Target, a Bacillales enoyl-CoA hydratase/2-(1,2-epoxy-1,2-dihydrophenyl)acetyl-CoA isomerase: MRVTDTLKVNYDLIEGIAVITLNSVETLNALDSELIYELNQVLDKIENDSKVKIVLVTGKGKAFSAGGNVKRMGDRTTLETIEIMSHATRVITRITEMKKVFISAVNGYAMGAGFSLALACDIIVAQKNAKFGLSFINVGLVPDCGLLHFLPKIVGPWKAKELIFSGAVITAEEAFQYRIVNRLVEENEALSEGLEFAKKLAVEPLQAMTLVKTIIESSKNLDIKGTMQYETLAQSVLQQTTDHKEGLQAFKEKRSPIFTGR

Starting binder, a 122-residue nanobody: QVQLQESGGGLVQAGGSLRLSCTTSGFTVSNLILSWFRQAPGEEREFVGAIDGKDGSAYYADSVKGRFTISRDNAKNTFYLQMNSLKTEDTAVYYCAARVITLLVFWDLAYWGQGTQVTVSS

Predicted structure:
Amino acid sequence: MRVTDTLKVNYDLIEGIAVITLNSVETLNALDSELIYELNQVLDKIENDSKVKIVLVTGKGKAFSAGGNVKRMGDRTTLETIEIMSHATRVITRITEMKKVFISAVNGYAMGAGFSLALACDIIVAQKNAKFGLSFINVGLVPDCGLLHFLPKIVGPWKAKELIFSGAVITAEEAFQYRIVNRLVEENEALSEGLEFAKKLAVEPLQAMTLVKTIIESSKNLDIKGTMQYETLAQSVLQQTTDHKEGLQAFKEKRSPIFTGR
Amino acid sequence: QVQLQESGGGLVQAGGSLRLSCTTSGFTVSNLILSWFRQAPGEEREFVGAIDGKDGSAYYADSVKGRFTISRDNAKNTFYLQMNSLKTEDTAVYYCAARVITLLVFWDLAYWGQGTQVTVSS
Repeated sequence: MRVTDTLKVNYDLIEGIAVITLNSVETLNALDSELIYELNQVLDKIENDSKVKIVLVTGKGKAFSAGGNVKRMGDRTTLETIEIMSHATRVITRITEMKKVFISAVNGYAMGAGFSLALACDIIVAQKNAKFGLSFINVGLVPDCGLLHFLPKIVGPWKAKELIFSGAVITAEEAFQYRIVNRLVEENEALSEGLEFAKKLAVEPLQAMTLVKTIIESSKNLDIKGTMQYETLAQSVLQQTTDHKEGLQAFKEKRSPIFTGR
Repeated sequence: QVQLQESGGGLVQAGGSLRLSCTTSGFTVSNLILSWFRQAPGEEREFVGAIDGKDGSAYYADSVKGRFTISRDNAKNTFYLQMNSLKTEDTAVYYCAARVITLLVFWDLAYWGQGTQVTVSS
């Protein structure tokens, strides 16, 4: 018999798309210890599953994620805080480093560390009623979970400081204008439009796509020569793939290629 | 000064109805997400439902869907929980909690009311 859905993180595999749904609607999908634990378990399943072509992350209810859970914030020692936060930051680093393409389908509030989670994904699809929150300053804290790494690289350091210092809560339209959001969709369409976009990517040459992700992430710590060396080695490997050979053959035969991720 | 005050609790027979109010002061209602929670003796607080003060959209726990309705009156700074088809298991102290959207970087930063008792007799 099917167990009822009491998990804080739901996982479904739909036509090669791993759909991760944050499912703690009463907390606005807060990144508490239980949700973070379950999310890491789902990432374990996804990382080595060759049936997973693209990963889609979304929230259930009014929020994508309302950020961290600092239950008893004043009751923790410094060491306890570091330990708890390390589990959340591990989710972020796993998403940025995993050899899978991640899409966040932002269905509502993406606040604090919830914004960081959305930014850790490779592509962001947001519905028009979504909001992105940087209100850390209003409680005397700094952005965390990678936000100070991601946001300045997207909007420039001066705009990032303005938004953070003012405790901004920006609209989906503003986030699209700032190039934070790749695709702006209608209300209640983040999941459906994100899934359709994921399906379009899933038929592309996945080995090439994951190498592009890896090189872009690595290039932040490389100069142009180092980046071009990585590109050259990746290209040499990709030229040996079945997908490259299919791409050439399809071109010669004037047809659409059929990629298999090999 | 920021305050939340629940009212409207009381004794009601099973199958009956009751309406709770949560009056807010010191808030801009359109900047709130207001939640209702309940706590039976010896149990943890249980989420009942929430409403976005700006657009009026509401969502509910499965245990109360179809029986409870949350609404708002922004002019009166008041939120309502309409409870219909009450069951004895709905007996609890009911709390409202307000989350200010410009402080919504940590879910557990909320202002709480004092609670109001609802007792459903068979």

The site is made mostly of target loops, including Val25 to Ala30 and Lys62 to Met73, alongside strand residues Tyr109 and Met111 and helical residues Phe136, Asn138 and Val139. The nanobody's CDR3 covers much of this surface, while CDR2 lies by target Lys62, Tyr109 and Lys131. Residues are numbered sequentially along each chain, without an antibody scheme. All structures and binding effects described here are computed, and none has been measured.

The first candidate combines K54D in CDR2 with W107G and A110R in CDR3, and predicted affinity decreases. In the starting design, binder Trp107 rests against target Thr27, Ala30 and Asn69, Lys54 sits near target Lys131, and Ala110 has no lasting contact. The candidate cannot be placed reliably on the target, so its contacts offer no explanation. The starting design stays.

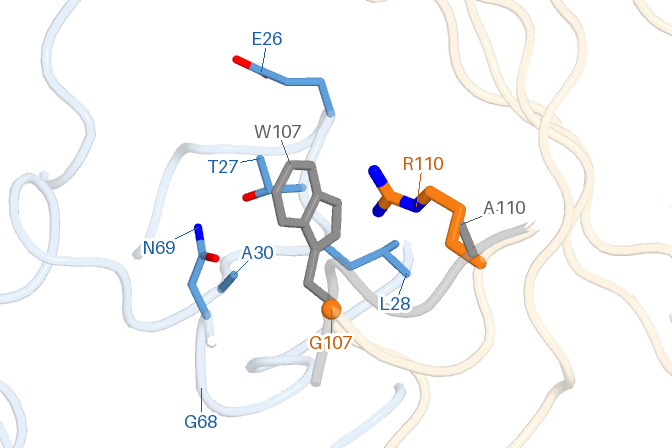
W107G and A110R overlaid on the earlier pose near target Glu26, Thr27 and Asn69, with old side chains gray, new ones orange and target residues blue. Throughout, dashed lines are the polar contacts of just the one model drawn; only those that persist from model to model count as bonds in the text.

With K54D and A110R joined instead by R99H in CDR3, predicted affinity increases. Binder Asp54 forms a salt bridge with target Lys131, where two positive charges previously faced each other. His99 only grazes target Leu28, and Arg110 finds no steady partner. Turning repulsion into attraction is a plausible contribution, though the first candidate shows that K54D does not ensure a gain. All three mutations are carried forward.

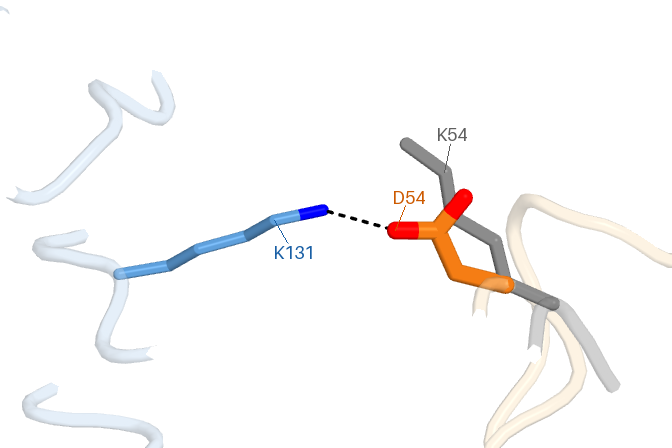
K54D beside target Lys131.

Next come T102V and D108S in CDR3, and predicted affinity decreases sharply. In the best design so far, binder Thr102 makes backbone hydrogen bonds with target Ser135 and Asn138, and Asp108 lies against target Asn69. Valine removes a hydroxyl and serine removes a charge, but without a dependable model of the complex, neither loss can be singled out.

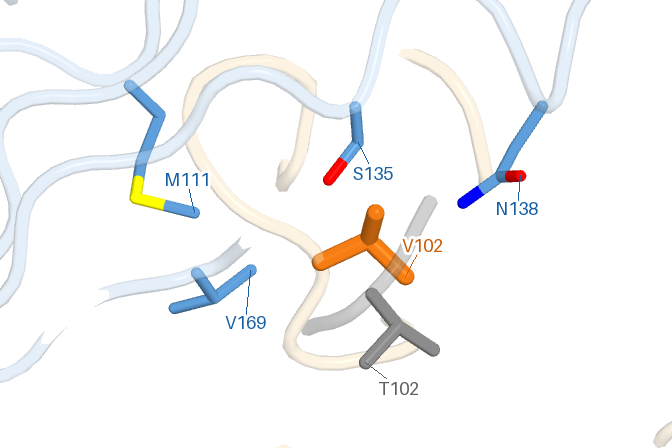
T102V overlaid on the earlier pose, near target Ser135, Asn138 and Val169.

Pairing F106Y with W107K in CDR3 brings a large decrease in predicted affinity. Binder Phe106 normally sits against target Gly68, Val70 and Leu141, and Trp107 covers the target loop around Thr27. Adding a hydroxyl and a charge may suit this packing poorly, although the candidate's position is too uncertain to confirm it.

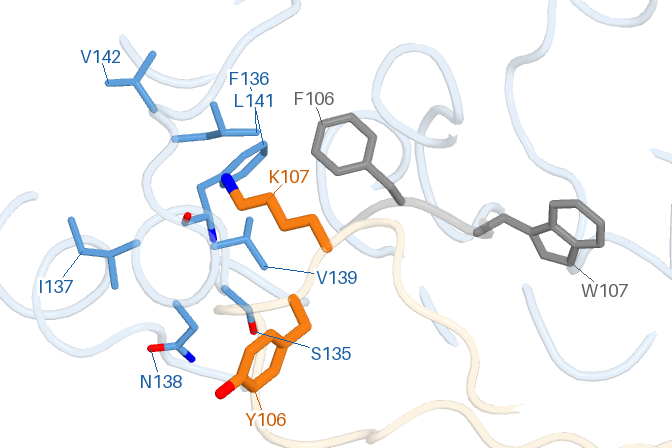
F106Y and W107K overlaid on the earlier pose, with target Phe136, Val139 and Leu141.

Predicted affinity decreases when CDR3 takes T102N, V105S and W107H together. Binder Val105 had been touching target Ser135 and Phe136, and serine offers that aromatic ring less nonpolar surface. No clear binding arrangement emerges, so the changes at 102 and 107 could matter just as much.

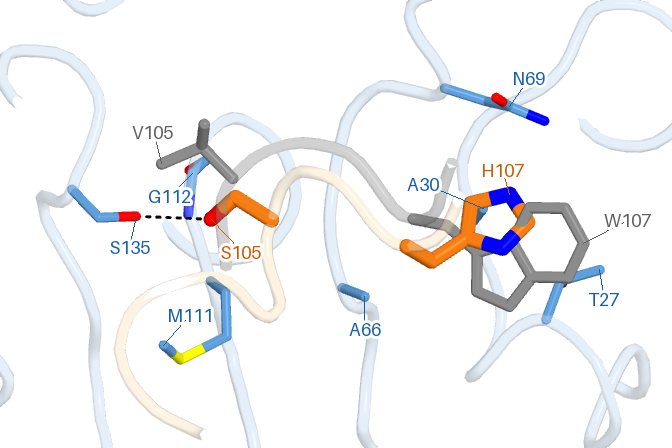
V105S and W107H with target Thr27, Asn69, Met111 and Ser135.

L103N and V105N put two amides into CDR3, and predicted affinity decreases. Binder Asn103 hydrogen-bonds to target Asn138, which leucine had leaned on, while Asn105 leaves target Ser135 and Phe136 for Met111. Their neighbors loosen too: Thr102, Leu104 and Phe106 lose target Asn138, Ala66 and Gly68, respectively. The new hydrogen bond apparently cannot repay the disturbed packing.

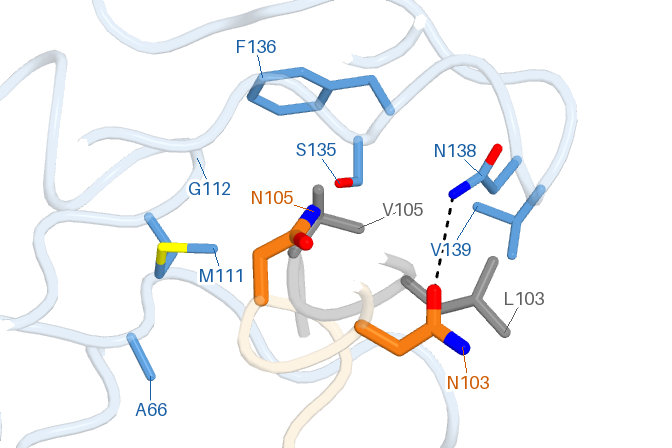
L103N and V105N among target Met111, Ser135, Phe136 and Asn138.

For S57W in CDR2 with W107G in CDR3, predicted affinity increases. Binder Trp57 trades serine's hydrogen bond to target Lys62 for packing against Gly61 and Lys62. Gly107 gives up the indole's contacts, but keeps the backbone hydrogen bond with target Gly68 and adds one with Ala66. Binder His99 now settles on target Leu28, Val105 reaches target Val139, and Arg110 bonds to the backbone of target Glu26.

Glycine may let the loop seat more closely. Any such benefit seems to depend on context, since the first candidate also has Gly107 but lacks His99 and Trp57. Both mutations are kept.

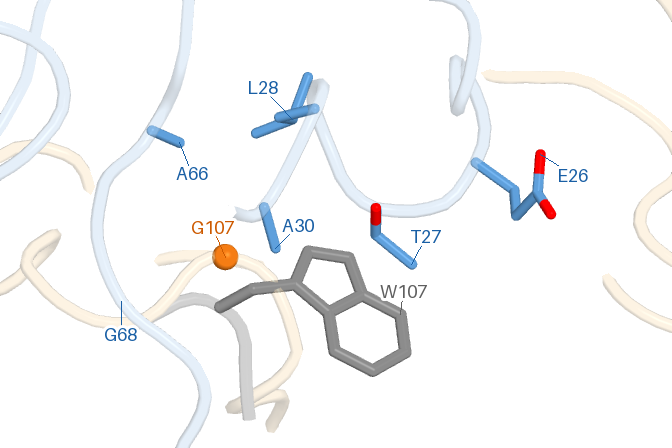
W107G with target Thr27, Leu28, Ala66 and Gly68.

D52E in CDR2, combined with I101R and L104V in CDR3, decreases predicted affinity greatly. In the best design so far, binder Asp52 forms a salt bridge with target Lys62 and a hydrogen bond with Tyr109. Binder Ile101 also touches that tyrosine, and Leu104 meets target Ala66 and Met111. Altered reach and added charge could spoil this fit, but the new contacts cannot be modelled with confidence.

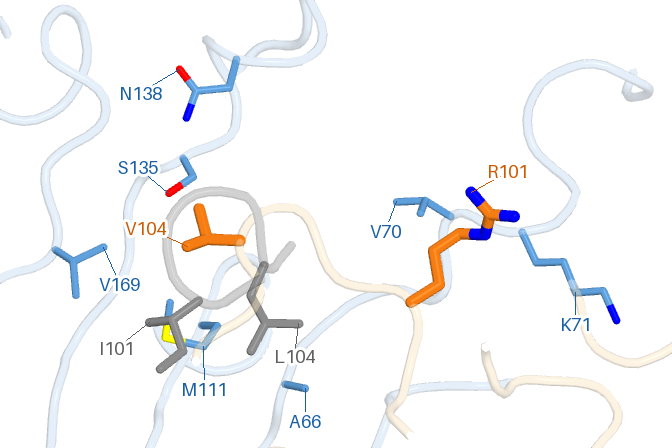
I101R and L104V with target Ala66, Met111 and Val169.

With T102V, D108Y and R110G in CDR3, predicted affinity decreases steeply. Binder Asp108 had hydrogen-bonded to target Asn69 and to the backbone of Val70 and Lys71, a role well suited to a compact carboxylate. Tyr108 holds no steady contact, Gly110 loses the bond to target Glu26, and Val102 keeps its backbone bond to target Asn138 but not Ser135. These polar losses probably outweigh binder Tyr59's added packing on target Lys60 and Gly61.

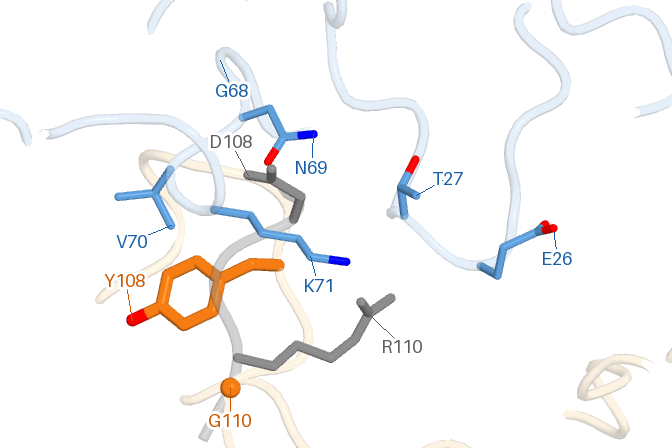
D108Y and R110G with target Glu26, Asn69, Val70 and Lys71.

The candidate carrying L104W and F106P in CDR3 shows a large decrease in predicted affinity. Binder Trp104 touches more than leucine did, adding target Leu28 and Tyr109. However, Pro106 leaves the target's Val70, Met73 and Leu141 patch for Ser135 and Val139, and binder Thr102 loses its backbone bonds. A bulkier residue and a constrained backbone may together push the loop out of place.

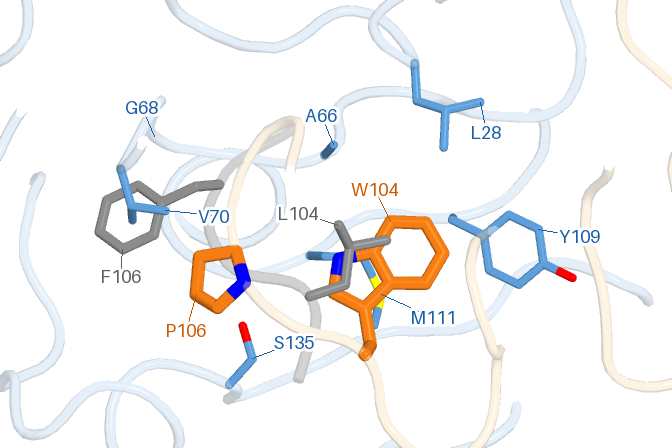
L104W and F106P with target Leu28, Val70, Tyr109 and Met111.

V105M, F106H and D108E, all in CDR3, decrease predicted affinity. Binder Met105 preserves valine's contacts, and His106 gains hydrogen bonds to the target backbone at Ala66 and Gly68 while losing Leu141. Glu108 still bonds to target Asn69, but releases the Val70 and Lys71 backbone and approaches the negative charge of target Asp32. The longer acid and the more polar ring are both plausible costs.

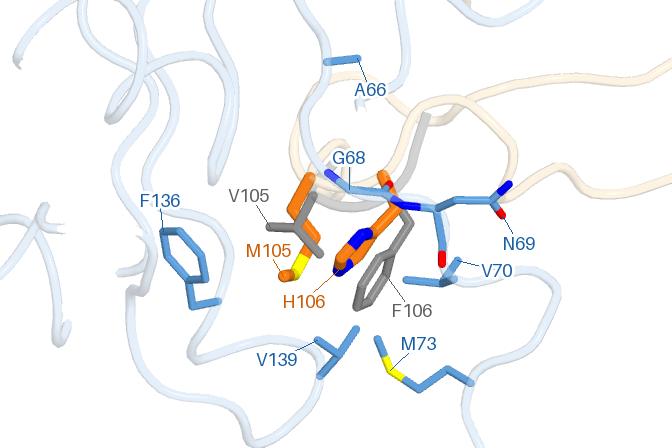
V105M and F106H among target Gly68, Val70, Met73 and Phe136.

When V105A and F106G shorten adjacent CDR3 side chains, predicted affinity decreases. Binder Ala105 retains target Ser135 but no longer reaches Phe136 or Val139. Gly106 makes a backbone hydrogen bond with target Val70 in place of the ring's broad packing, and binder Leu103 slips off target Asn138. Lost hydrophobic contact is the likely reason.

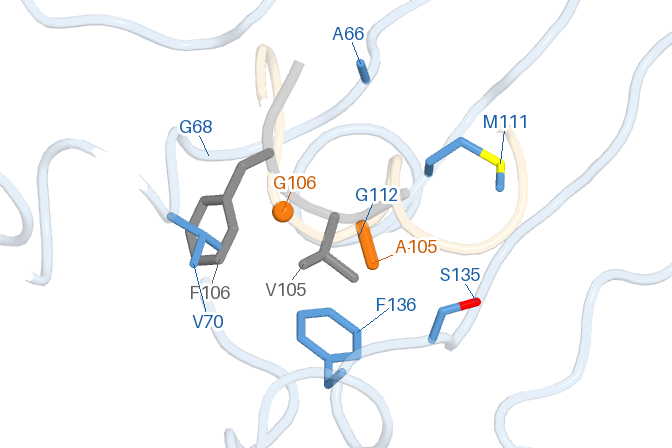
V105A and F106G with target Val70, Ser135 and Phe136.

Combining D52I in CDR2 with V105P in CDR3 sharply decreases predicted affinity. Isoleucine cannot reproduce binder Asp52's polar links to target Lys62 and Tyr109. Proline lacks an amide hydrogen and could disrupt Val105's backbone pairing with target Gly68. Both are chemical inferences, as the candidate has no reliable placement.

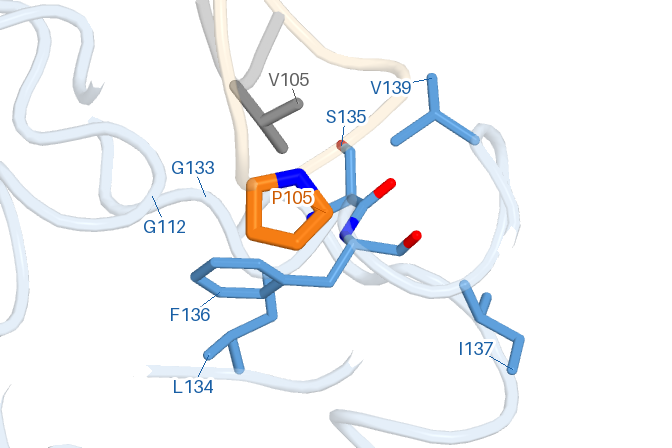
V105P overlaid on the earlier pose, near target Ser135, Phe136 and Val139.

L104Y and F106E in CDR3 give a large decrease in predicted affinity. Tyrosine adds bulk where binder Leu104 meets target Ala66 and Met111, and glutamate brings charge where Phe106 meets target Val70, Met73 and Leu141. Those nonpolar surfaces are probably poor partners for the replacements, though the modelled complex is too uncertain to show it.

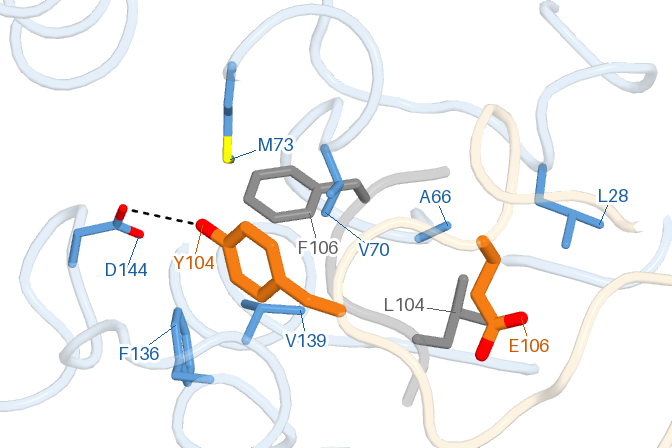
L104Y and F106E with target Ala66, Val70 and Met73.

Predicted affinity decreases greatly with I101K and L104G in CDR3. Lysine replaces the binder's hydrophobic partner for target Tyr109, and glycine removes the side chain that met target Ala66 and Met111. The candidate settles into no trustworthy position, perhaps because both neighboring contacts are weakened at once.

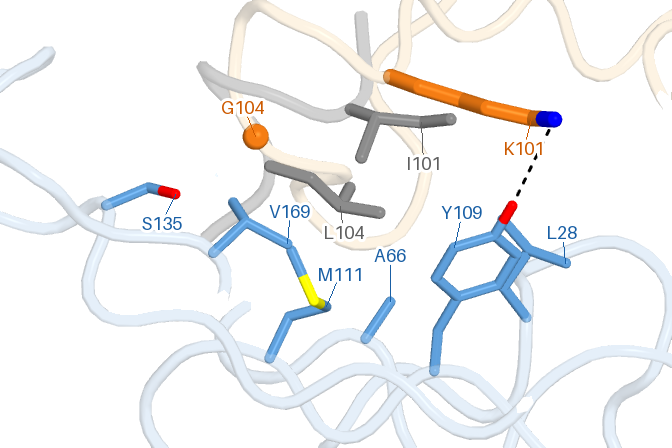
I101K and L104G with target Ala66, Tyr109 and Met111.

W57S restores the CDR2 serine while T102K changes CDR3, and predicted affinity increases. Binder Ser57 regains its hydrogen bond to target Lys62, and Lys102 keeps the backbone bonds with target Ser135 and Asn138. Binder Asp52 and Asp55 lose their salt bridges to target Lys62, but Asp55 gains a hydrogen bond to target Asn129 and Tyr59 extends onto target Lys60 and Gly61. This mixed exchange does not clearly explain the gain or assign it to either mutation. Both are kept.

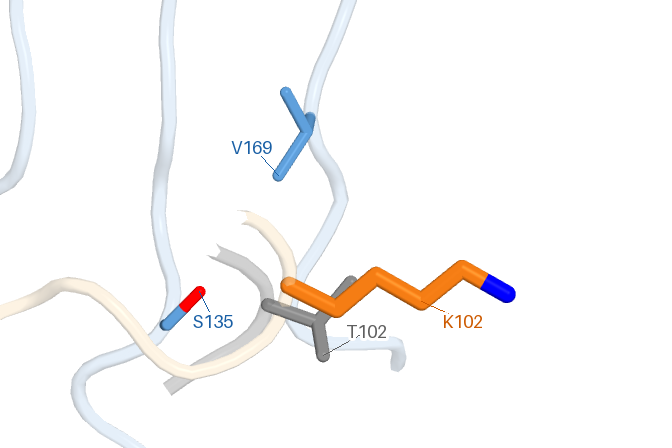
T102K near target Ser135 and Val169.

That candidate is the best design overall: QVQLQESGGGLVQAGGSLRLSCTTSGFTVSNLILSWFRQAPGEEREFVGAIDGDDGSAYYADSVKGRFTISRDNAKNTFYLQMNSLKTEDTAVYYCAAHVIKLLVFGDLRYWGQGTQVTVSS

It differs from the start by K54D, R99H, T102K, W107G and A110R. Its predicted affinity is much higher, and its interface is modelled with moderate confidence.

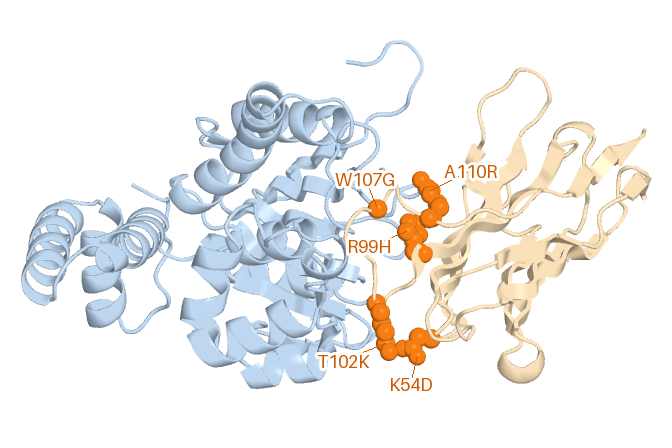
The final complex, with the target pale blue, the binder pale orange and side chains that differ from the start as orange spheres.

For this target, the predictions favor a CDR3 with a hydrophobic middle: Ile101 on target Tyr109, Leu103 on Asn138, Leu104 on Ala66 and Met111, Val105 on Phe136, and Phe106 on Val70, Met73 and Leu141. Hydrogen bonds hold either end. Binder position 102 binds through its backbone and accepts threonine or lysine, Gly107 pairs with the target backbone, and the short acid Asp108 engages target Asn69 to Lys71. Glycine at 107 is favored only in candidates that also carry His99.

Around that core, the favored binder places an acid at 54 opposite target Lys131, Asp52 against target Tyr109, Ser57 and Tyr59 by target Lys62, and Arg110 at the backbone of target Glu26. The predictions disfavor combinations that make binder positions 103 to 106 polar, shrink them or introduce proline, as well as those that enlarge Leu104, put a charge at 101, or replace Asp52 or Asp108. Every candidate changes several residues, so these preferences are firmer as a pattern than at any single position.